User: The target is a metallophosphoesterase from Pseudomonadota.

Target sequence: MLGFFRKRRDPTPPTIPPSTPPGTRIYAVGDIHGRYDLLLALQEKILADATEQANVHKIAIYLGDYIDRGPDSRKVVEHLHSNPLPDFTSIHLMGNHEQSMLRFIRTPEHHANWLQFGGLATLTSYGVGSSALGSDTELIQMARELEMQIPEPERVFLERLETYRVFGDYLFVHAGIRPGRPLESQEVEDLFWIREDFLRHTKPYSHVVVHGHHVTEEPVVRDNRIGIDTGAFATGCLTCLVLDGEARRFIDTREPETID

Starting minibinder: MTLKVKLNGKEFTFNVKNDKDLKRYARRLFLEFMDAMEDLLYKGISGGKLSLDFDSDSDSEDSEELKKNFLRYFLSFLDKFFFENILRRFQ

Backbone model:
Amino acid sequence: MLGFFRKRRDPTPPTIPPSTPPGTRIYAVGDIHGRYDLLLALQEKILADATEQANVHKIAIYLGDYIDRGPDSRKVVEHLHSNPLPDFTSIHLMGNHEQSMLRFIRTPEHHANWLQFGGLATLTSYGVGSSALGSDTELIQMARELEMQIPEPERVFLERLETYRVFGDYLFVHAGIRPGRPLESQEVEDLFWIREDFLRHTKPYSHVVVHGHHVTEEPVVRDNRIGIDTGAFATGCLTCLVLDGEARRFIDTREPETID
Amino acid sequence: MTLKVKLNGKEFTFNVKNDKDLKRYARRLFLEFMDAMEDLLYKGISGGKLSLDFDSDSDSEDSEELKKNFLRYFLSFLDKFFFENILRRFQ
Repeated sequence: MLGFFRKRRDPTPPTIPPSTPPGTRIYAVGDIHGRYDLLLALQEKILADATEQANVHKIAIYLGDYIDRGPDSRKVVEHLHSNPLPDFTSIHLMGNHEQSMLRFIRTPEHHANWLQFGGLATLTSYGVGSSALGSDTELIQMARELEMQIPEPERVFLERLETYRVFGDYLFVHAGIRPGRPLESQEVEDLFWIREDFLRHTKPYSHVVVHGHHVTEEPVVRDNRIGIDTGAFATGCLTCLVLDGEARRFIDTREPETID
Repeated sequence: MTLKVKLNGKEFTFNVKNDKDLKRYARRLFLEFMDAMEDLLYKGISGGKLSLDFDSDSDSEDSEELKKNFLRYFLSFLDKFFFENILRRFQ
């Protein structure tokens, strides 16, 4: 019954391996969540790796979730804004935690849930006192104080975080995309919050999606996506995906003979 | 020995061979709990509740001690997260 209801041969076209733009190396960094110590350690490794090839265009792209949960959100934001890796093009995406903080600053009485999923750590890092059982008046006061404690250049930096970026055959985004929608029609909430609908989808997109948001013990590589959130705030493992032409590899903050 | 854990309707089966495995699996469950809590709070409580149910492949005293030690590790991850968020404000 070979080919009874099909053509004699399935004309599957050859797959062209995904690639970065010519002469371009990309360093994509997963969720940091206030681990300034891990950010510094990872950037040291990125810089050392990059010096081995002086003649490439180097991109560092940070996938969002810089704040919350970990202890040093303020320092992470300050560092990303003020101390970019030298001779890199640095791209900073917005995560759902940055979106939540900005919404809390603007309308705190409607976004108090942020305090419950990591925002107290961020308030603490900026020296903002908090009440766990805040009235609307207390929430408004906390939001006002937080806005005052964030230097204006860093507030502008946070407000201008990008929603996604494309380089070559790769799409970089915090959470993912909704299957079946063109990139330009994606809902902003999906770009920052999607989980199972994106993670379960196995068919190709127009790009291979590099994302964070969903925590795994090791990076996840599928035909259509690469997940690099390795839970740094709890594991001590901050992961970087290195893309260079068709080549893919990982750098992380674990020491050789890892102890965790 | 196996430990079965249900978090918010999602089942996990852990094959525990030693204490290092136990700690690692408790950390994984903690990370899943954090994601589940975040999603619940984002959706505005129209969703479910967070629940943890434990089961094992036997009702022995060793099985009960395994559950206790797993829970101790899980709660220590929660406690460490809470401690870091509170005490860091005084530094």

Model: The structures and binding effects discussed here, however plausible, are predictions and not measurements.

User: What happens to a candidate with the binder substitutions L31H and Y42L?

Model: In the binder's first helix, L31 rests against the target's V215 and F233, and Y42 against its W193. The pair is expected to reduce affinity sharply. No reliable bound structure emerges, but burying a polar ring at 31 or losing the aromatic ring at 42 could be responsible.

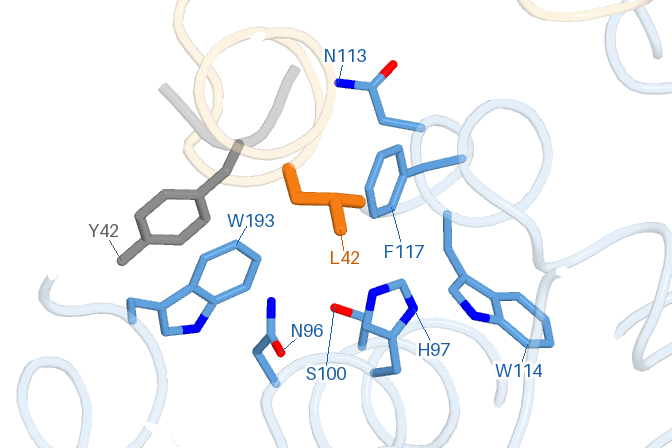
Y42L near target residues H97, F117 and W193, with the old side chain gray, the new one orange and the target's residues blue. Throughout, dashed lines are the polar contacts of just the one model drawn; the text counts only contacts that most of the models share.

User: What about R24N, M34W, E38L and L41S?

Model: On the target, R24 pairs with E217, M34 touches R69 and F233, and L41 touches Q116 and F117. E38 forms salt bridges with R69 and R195 and hydrogen bonds with N96 and H97. This candidate is expected to reduce affinity greatly, and its placement is uncertain. Leucine cannot replace the polar bonds of E38, though the other substitutions may contribute.

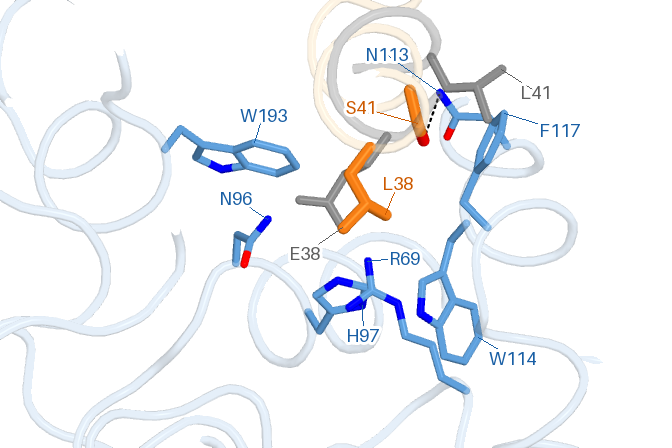
E38L and L41S with the target's R69, N96, H97 and F117.

User: And R24N with L31W?

Model: R24 supplies the salt bridge to target E217, and L31 covers target V215 and F233. A large reduction in affinity is expected. N24 only grazes E217, while W31 extends to target G231 and A234. The binder's R27 and F30 lose their contacts with target T235 and A234, suggesting that the bulky indole displaces its neighbors.

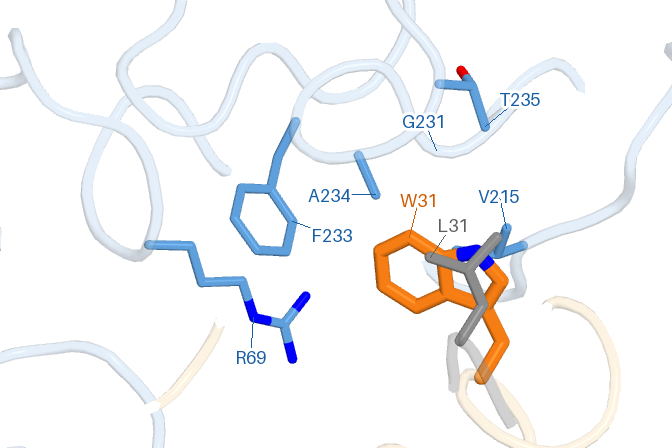
L31W among target residues V215, G231, F233 and A234.

User: Suppose L31W comes with R88W instead.

Model: Alongside L31's hydrophobic contacts, this alters R88 in the third helix, which lies against target P71 and pairs with target D72. These substitutions are expected to reduce affinity. W88 merely brushes the target's T124, and neither W31 nor the binder's F30 touches target F233. Crowding at 31 is again plausible, though the lost salt bridge may matter too.

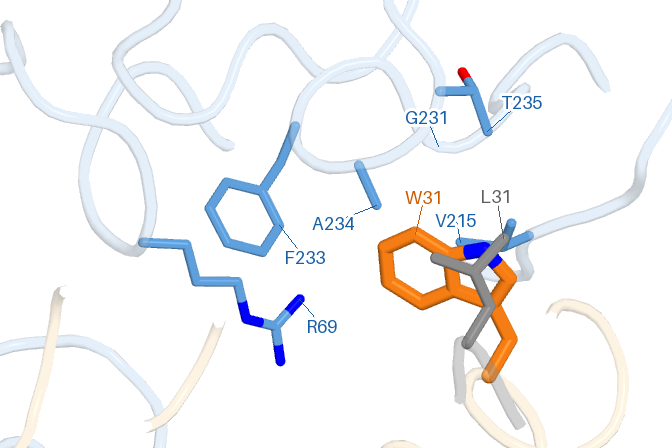
L31W beside the target's V215, F233, A234 and T235.

User: How do R28Q and E38Q fare?

Model: R28 hardly reaches target E217, whereas E38 bridges target R69 and R195. Affinity is expected to fall. Q28 settles against E217, and Q38 hydrogen-bonds to the target's N96, H97 and R195 but forms no salt bridges. Since glutamine has nearly the shape of glutamate, the missing charge is the likely cause.

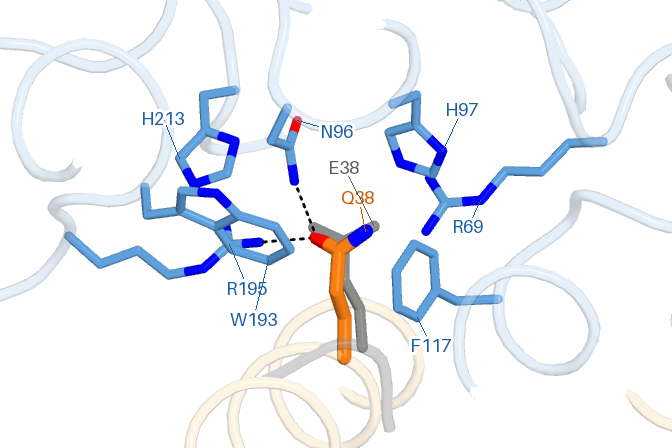
E38Q with target residues R69, N96, H97 and R195.

User: What if R24F is combined with E38Y?

Model: Both old residues make salt bridges to the target, R24 with E217 and E38 with R69 and R195. The combination is expected to reduce affinity severely, and no dependable binding mode is found. A large, neutral ring probably suits the arginine-lined site at 38 poorly.

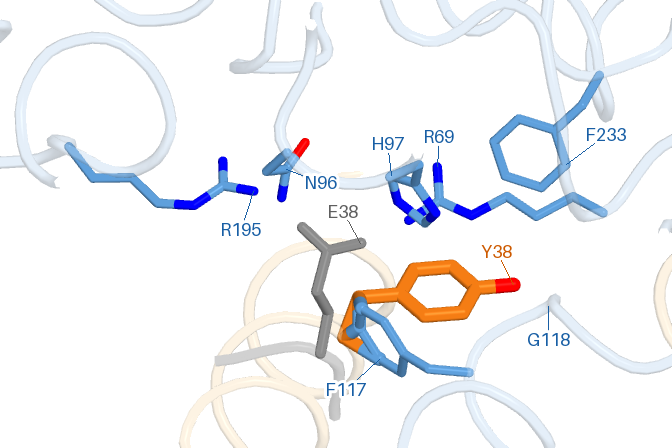
E38Y near the target's R69, H97, F117 and R195.

User: What do D35E and Y42H do?

Model: D35 pairs with the target's R195, and Y42 leans on its W193. Together they are expected to enhance affinity, and this candidate becomes the parent sequence. E35 keeps the salt bridge and hydrogen-bonds to target H214 and the backbone of V215, probably thanks to its extra methylene. H42 retains a ring against W193 and adds a hydrogen bond to target E189. Either substitution could account for the gain.

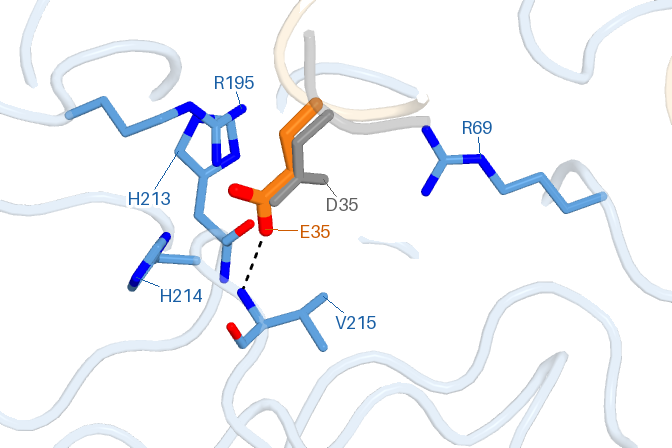
D35E with target residues R195, H214 and V215.

User: From that parent sequence, what about K10L, R27I, E38K and R89F?

Model: On the target, K10 grazes E196, R27 lies across A234 and T235, R89 touches S131, and E38 joins R69 and R195. The set is expected to reduce affinity heavily. With no trustworthy complex to inspect, the chief suspect is K38, which would bring a positive charge up to those arginines.

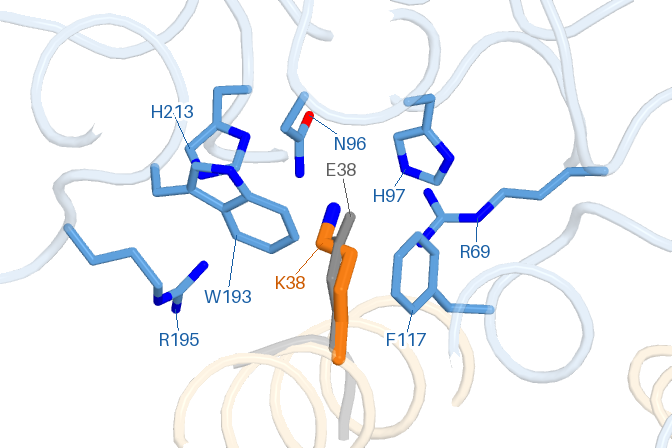
E38K beside the target's R69, N96, H97 and R195.

User: And L31Q, E35P, D39S and N85R?

Model: L31 contacts target V215, F233 and A234, E35 and D39 both pair with target R195, and N85 hydrogen-bonds to the backbone of target A121. Expected affinity drops steeply, and the binder cannot be placed with confidence. Removing these acids, making 31 polar and putting a proline inside the helix could all contribute.

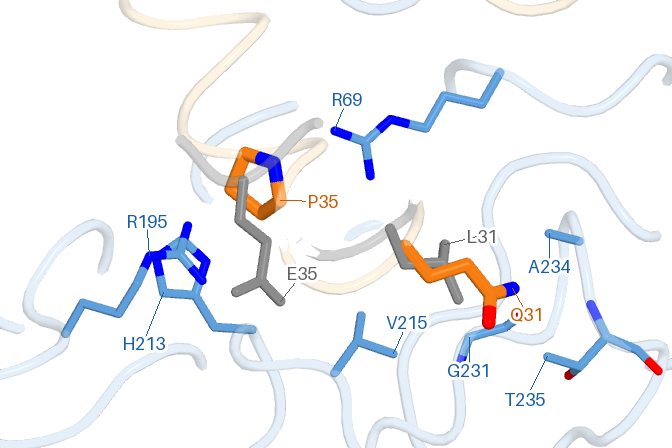
E35P and L31Q, laid onto the parent sequence's pose, near target residues R195, V215 and A234.

User: How does a candidate with R24E and R88Y compare?

Model: R24 pairs with target E217, while R88 has no lasting target contact in this parent sequence. Affinity is expected to stay about the same, so neither substitution is kept. E24 makes no steady contact, and Y88 only skims target T124 and S130. Tolerance of a charge reversal suggests that the R24 salt bridge contributes little.

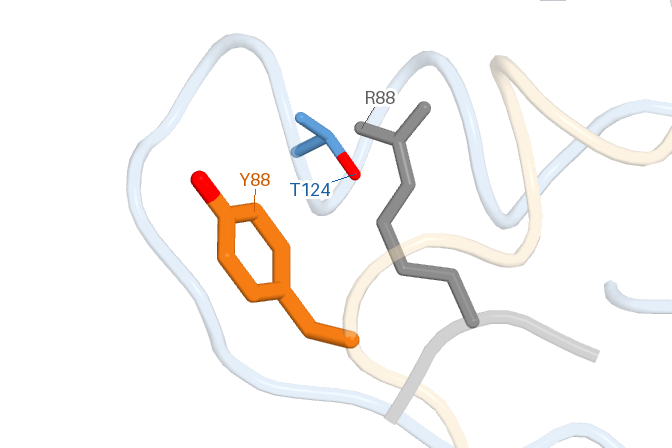
R88Y near target T124, with the old binder laid onto the new pose.

User: What about M34D and M37H?

Model: M34 rests on the target's R69, and M37 barely reaches its F117. This pair is expected to enhance affinity and is carried into the parent sequence. D34 forms a salt bridge with R69, H37 lies against target Q116, and the binder shifts, bringing its F81 and F82 to target A234 and A121. An acid plausibly complements R69 better than methionine does, but the histidine and the shift may share the credit.

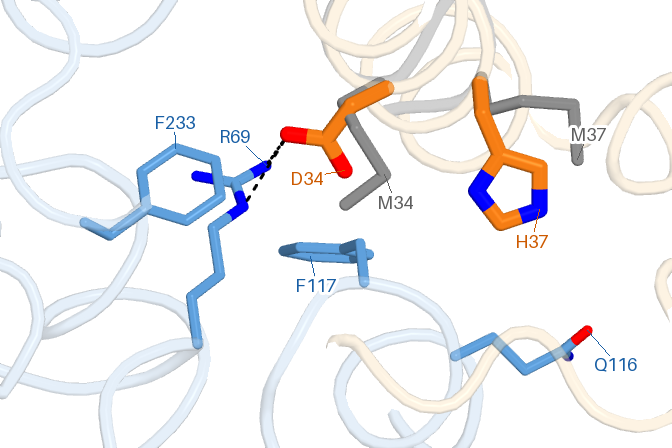
M34D and M37H with target residues R69, Q116 and F117.

User: What follows from F14R, K20L, F81Y and F83P?

Model: F81, in the second helix, touches target R69, F233 and A234. F14 in a strand, K20 in the first helix and F83 in a loop have no steady target partners. Enhanced affinity is expected, and all these substitutions join the parent sequence.

R14 pairs with target E217, as does the binder's R28, while its R24 switches to target E257. Y81 hydrogen-bonds to the backbone of F233, P83 meets target L120, and L20 just grazes E257. A wider interface probably helps, though no substitution is isolated.

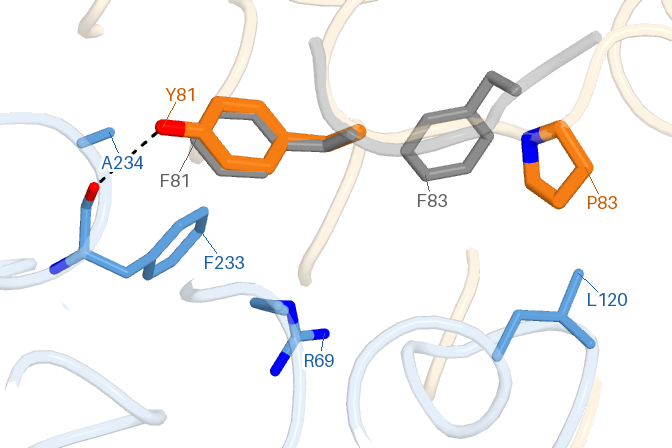
F81Y and F83P with the target's R69, L120, F233 and A234.

User: Does anything change with K23Y and R88K?

Model: Neither K23 nor R88 touches the target consistently. The candidate is expected to leave affinity essentially unchanged, and the parent sequence stands. Y23 and the binder's Y73 reach target I259, while K88 stays free. Contacts so near the end of the target chain may be too mobile to add much.

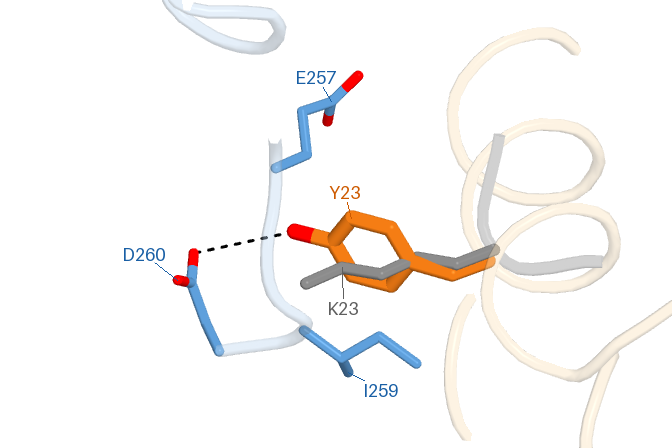
K23Y near target residues E257, I259 and D260.

User: What about R14T, D39S, N85L and I86H?

Model: R14 and D39 form salt bridges with target E217 and R195, respectively. N85 touches target L133, and I86 touches target Q116 and A132. These substitutions are expected to reduce affinity. S39 keeps a hydrogen bond to R195, but T14, L85 and H86 have no stable partners, and the binder's E35 loses its bond to the target's V215 backbone. Weaker charge pairing and lost third-helix packing may both be involved.

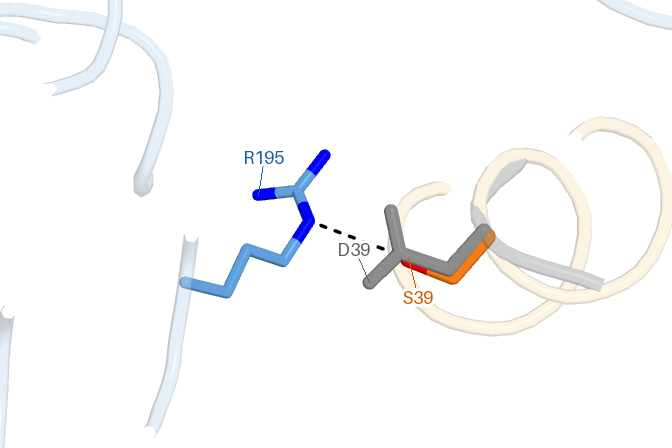
D39S beside the target's R195.

User: And R28H, L31V, H37N and E38S?

Model: On the target, R28 pairs with E217, L31 covers V215 and F233, H37 meets Q116, and E38 binds R69, R195, N96 and H97. A reduction in affinity is expected. H28 and N37 scarcely touch their partners, and V31 misses F233. S38 hydrogen-bonds to R69 and touches target F117 but loses the rest of its network. The shorter side chains seem unable to span the gap.

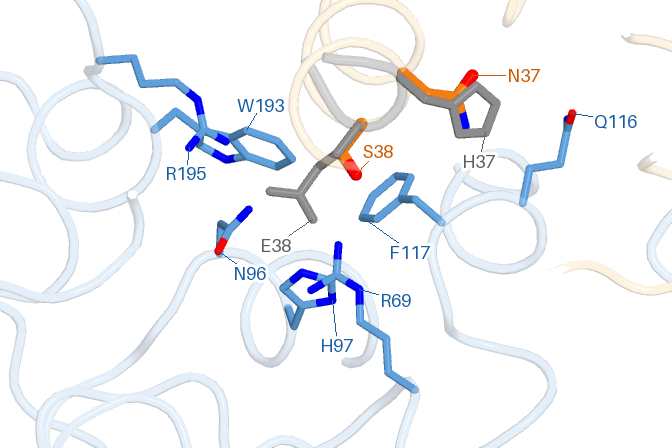
E38S and H37N with target residues R69, H97, Q116 and R195.

User: How about E35Q, L41A, Y81F and N85P?

Model: E35 bonds to target R195, H214 and the V215 backbone, and L41 contacts target N113, Q116 and F117. Y81 hydrogen-bonds to the backbone of target F233, and N85 touches target L133. Little change in affinity is expected, so the parent sequence stays.

Q35 hydrogen-bonds to the same partners, A41 keeps the backbone bond to N113 and the F117 contact, and F81 still lies on target R69 and F233. P85 loses contact. Reach may matter more than charge at 35, and the hydroxyl at 81 looks dispensable, although new contacts from binder H37 and I86 could mask losses.

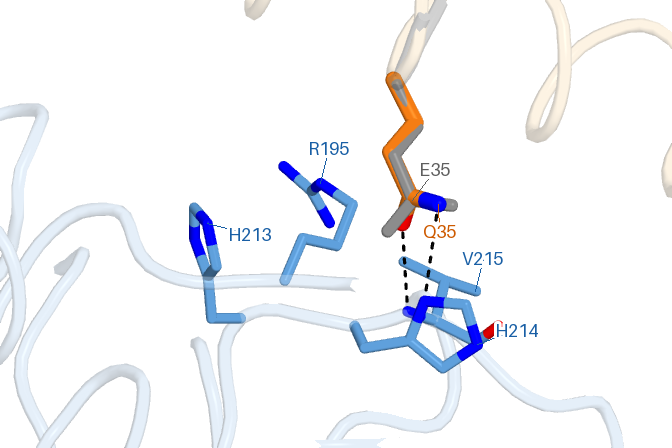
E35Q with the target's R195, H214 and V215.

User: What do R27E, E35D, H37Y and I86D do?

Model: R27 lies on target A234 and T235, E35 reaches target R195, H214 and V215, H37 touches target Q116, and I86 touches Q116 and target A132. The candidate is expected to reduce affinity. D35 keeps its bonds to R195 and V215 but loses H214, E27 loses A234, and D86 loses A132, while Y37 stays on Q116. Shorter reach at 35 and reduced nonpolar packing are plausible causes.

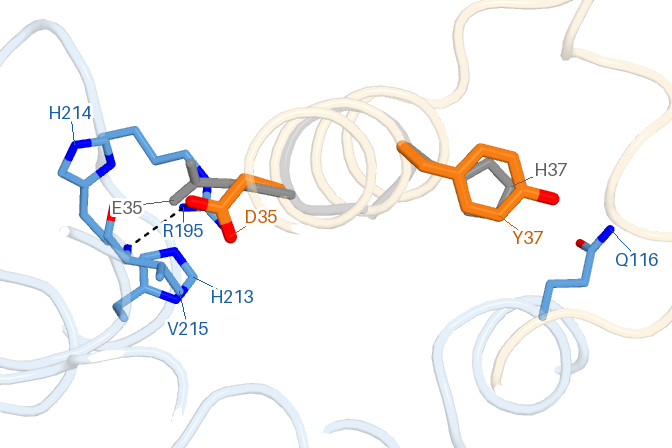
E35D and H37Y with target residues Q116, R195, H214 and V215.

User: Which design comes out best overall?

Model: It is the parent sequence carrying F14R, K20L, M34D, D35E, M37H, Y42H, F81Y and F83P. Its interface is modelled with confidence, and it is expected to enhance affinity greatly over the starting design.

Final sequence: MTLKVKLNGKEFTRNVKNDLDLKRYARRLFLEFDEAHEDLLHKGISGGKLSLDFDSDSDSEDSEELKKNFLRYFLSFLDKYFPENILRRFQ

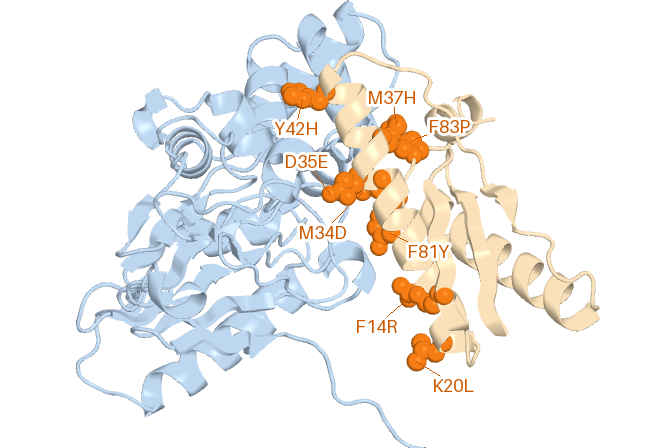
The whole final complex, with the target pale blue, the binder pale orange and side chains that differ from the start as orange spheres.

User: What does this target want from a binder?

Model: The predictions favor an acidic face on the binder's first helix, with D34, E38 and D39 meeting the target's R69 and R195. E38 looks most important, as every candidate replacing it fares worse. Position 35 suits glutamate or glutamine, long enough to reach target H214. Leucine is favored at 31, against target V215 and F233, and histidine at 42, beside target E189 and W193.

Around that core, the predictions favor an aromatic ring at 81, isoleucine at 86 and arginines near target E217, while binder positions 23, 24 and 88 appear tolerant. They disfavor neutral or positive residues at 38, bulkier, smaller or polar ones at 31, and proline at 35. Because the substitutions come in groups, each of these preferences is an inference.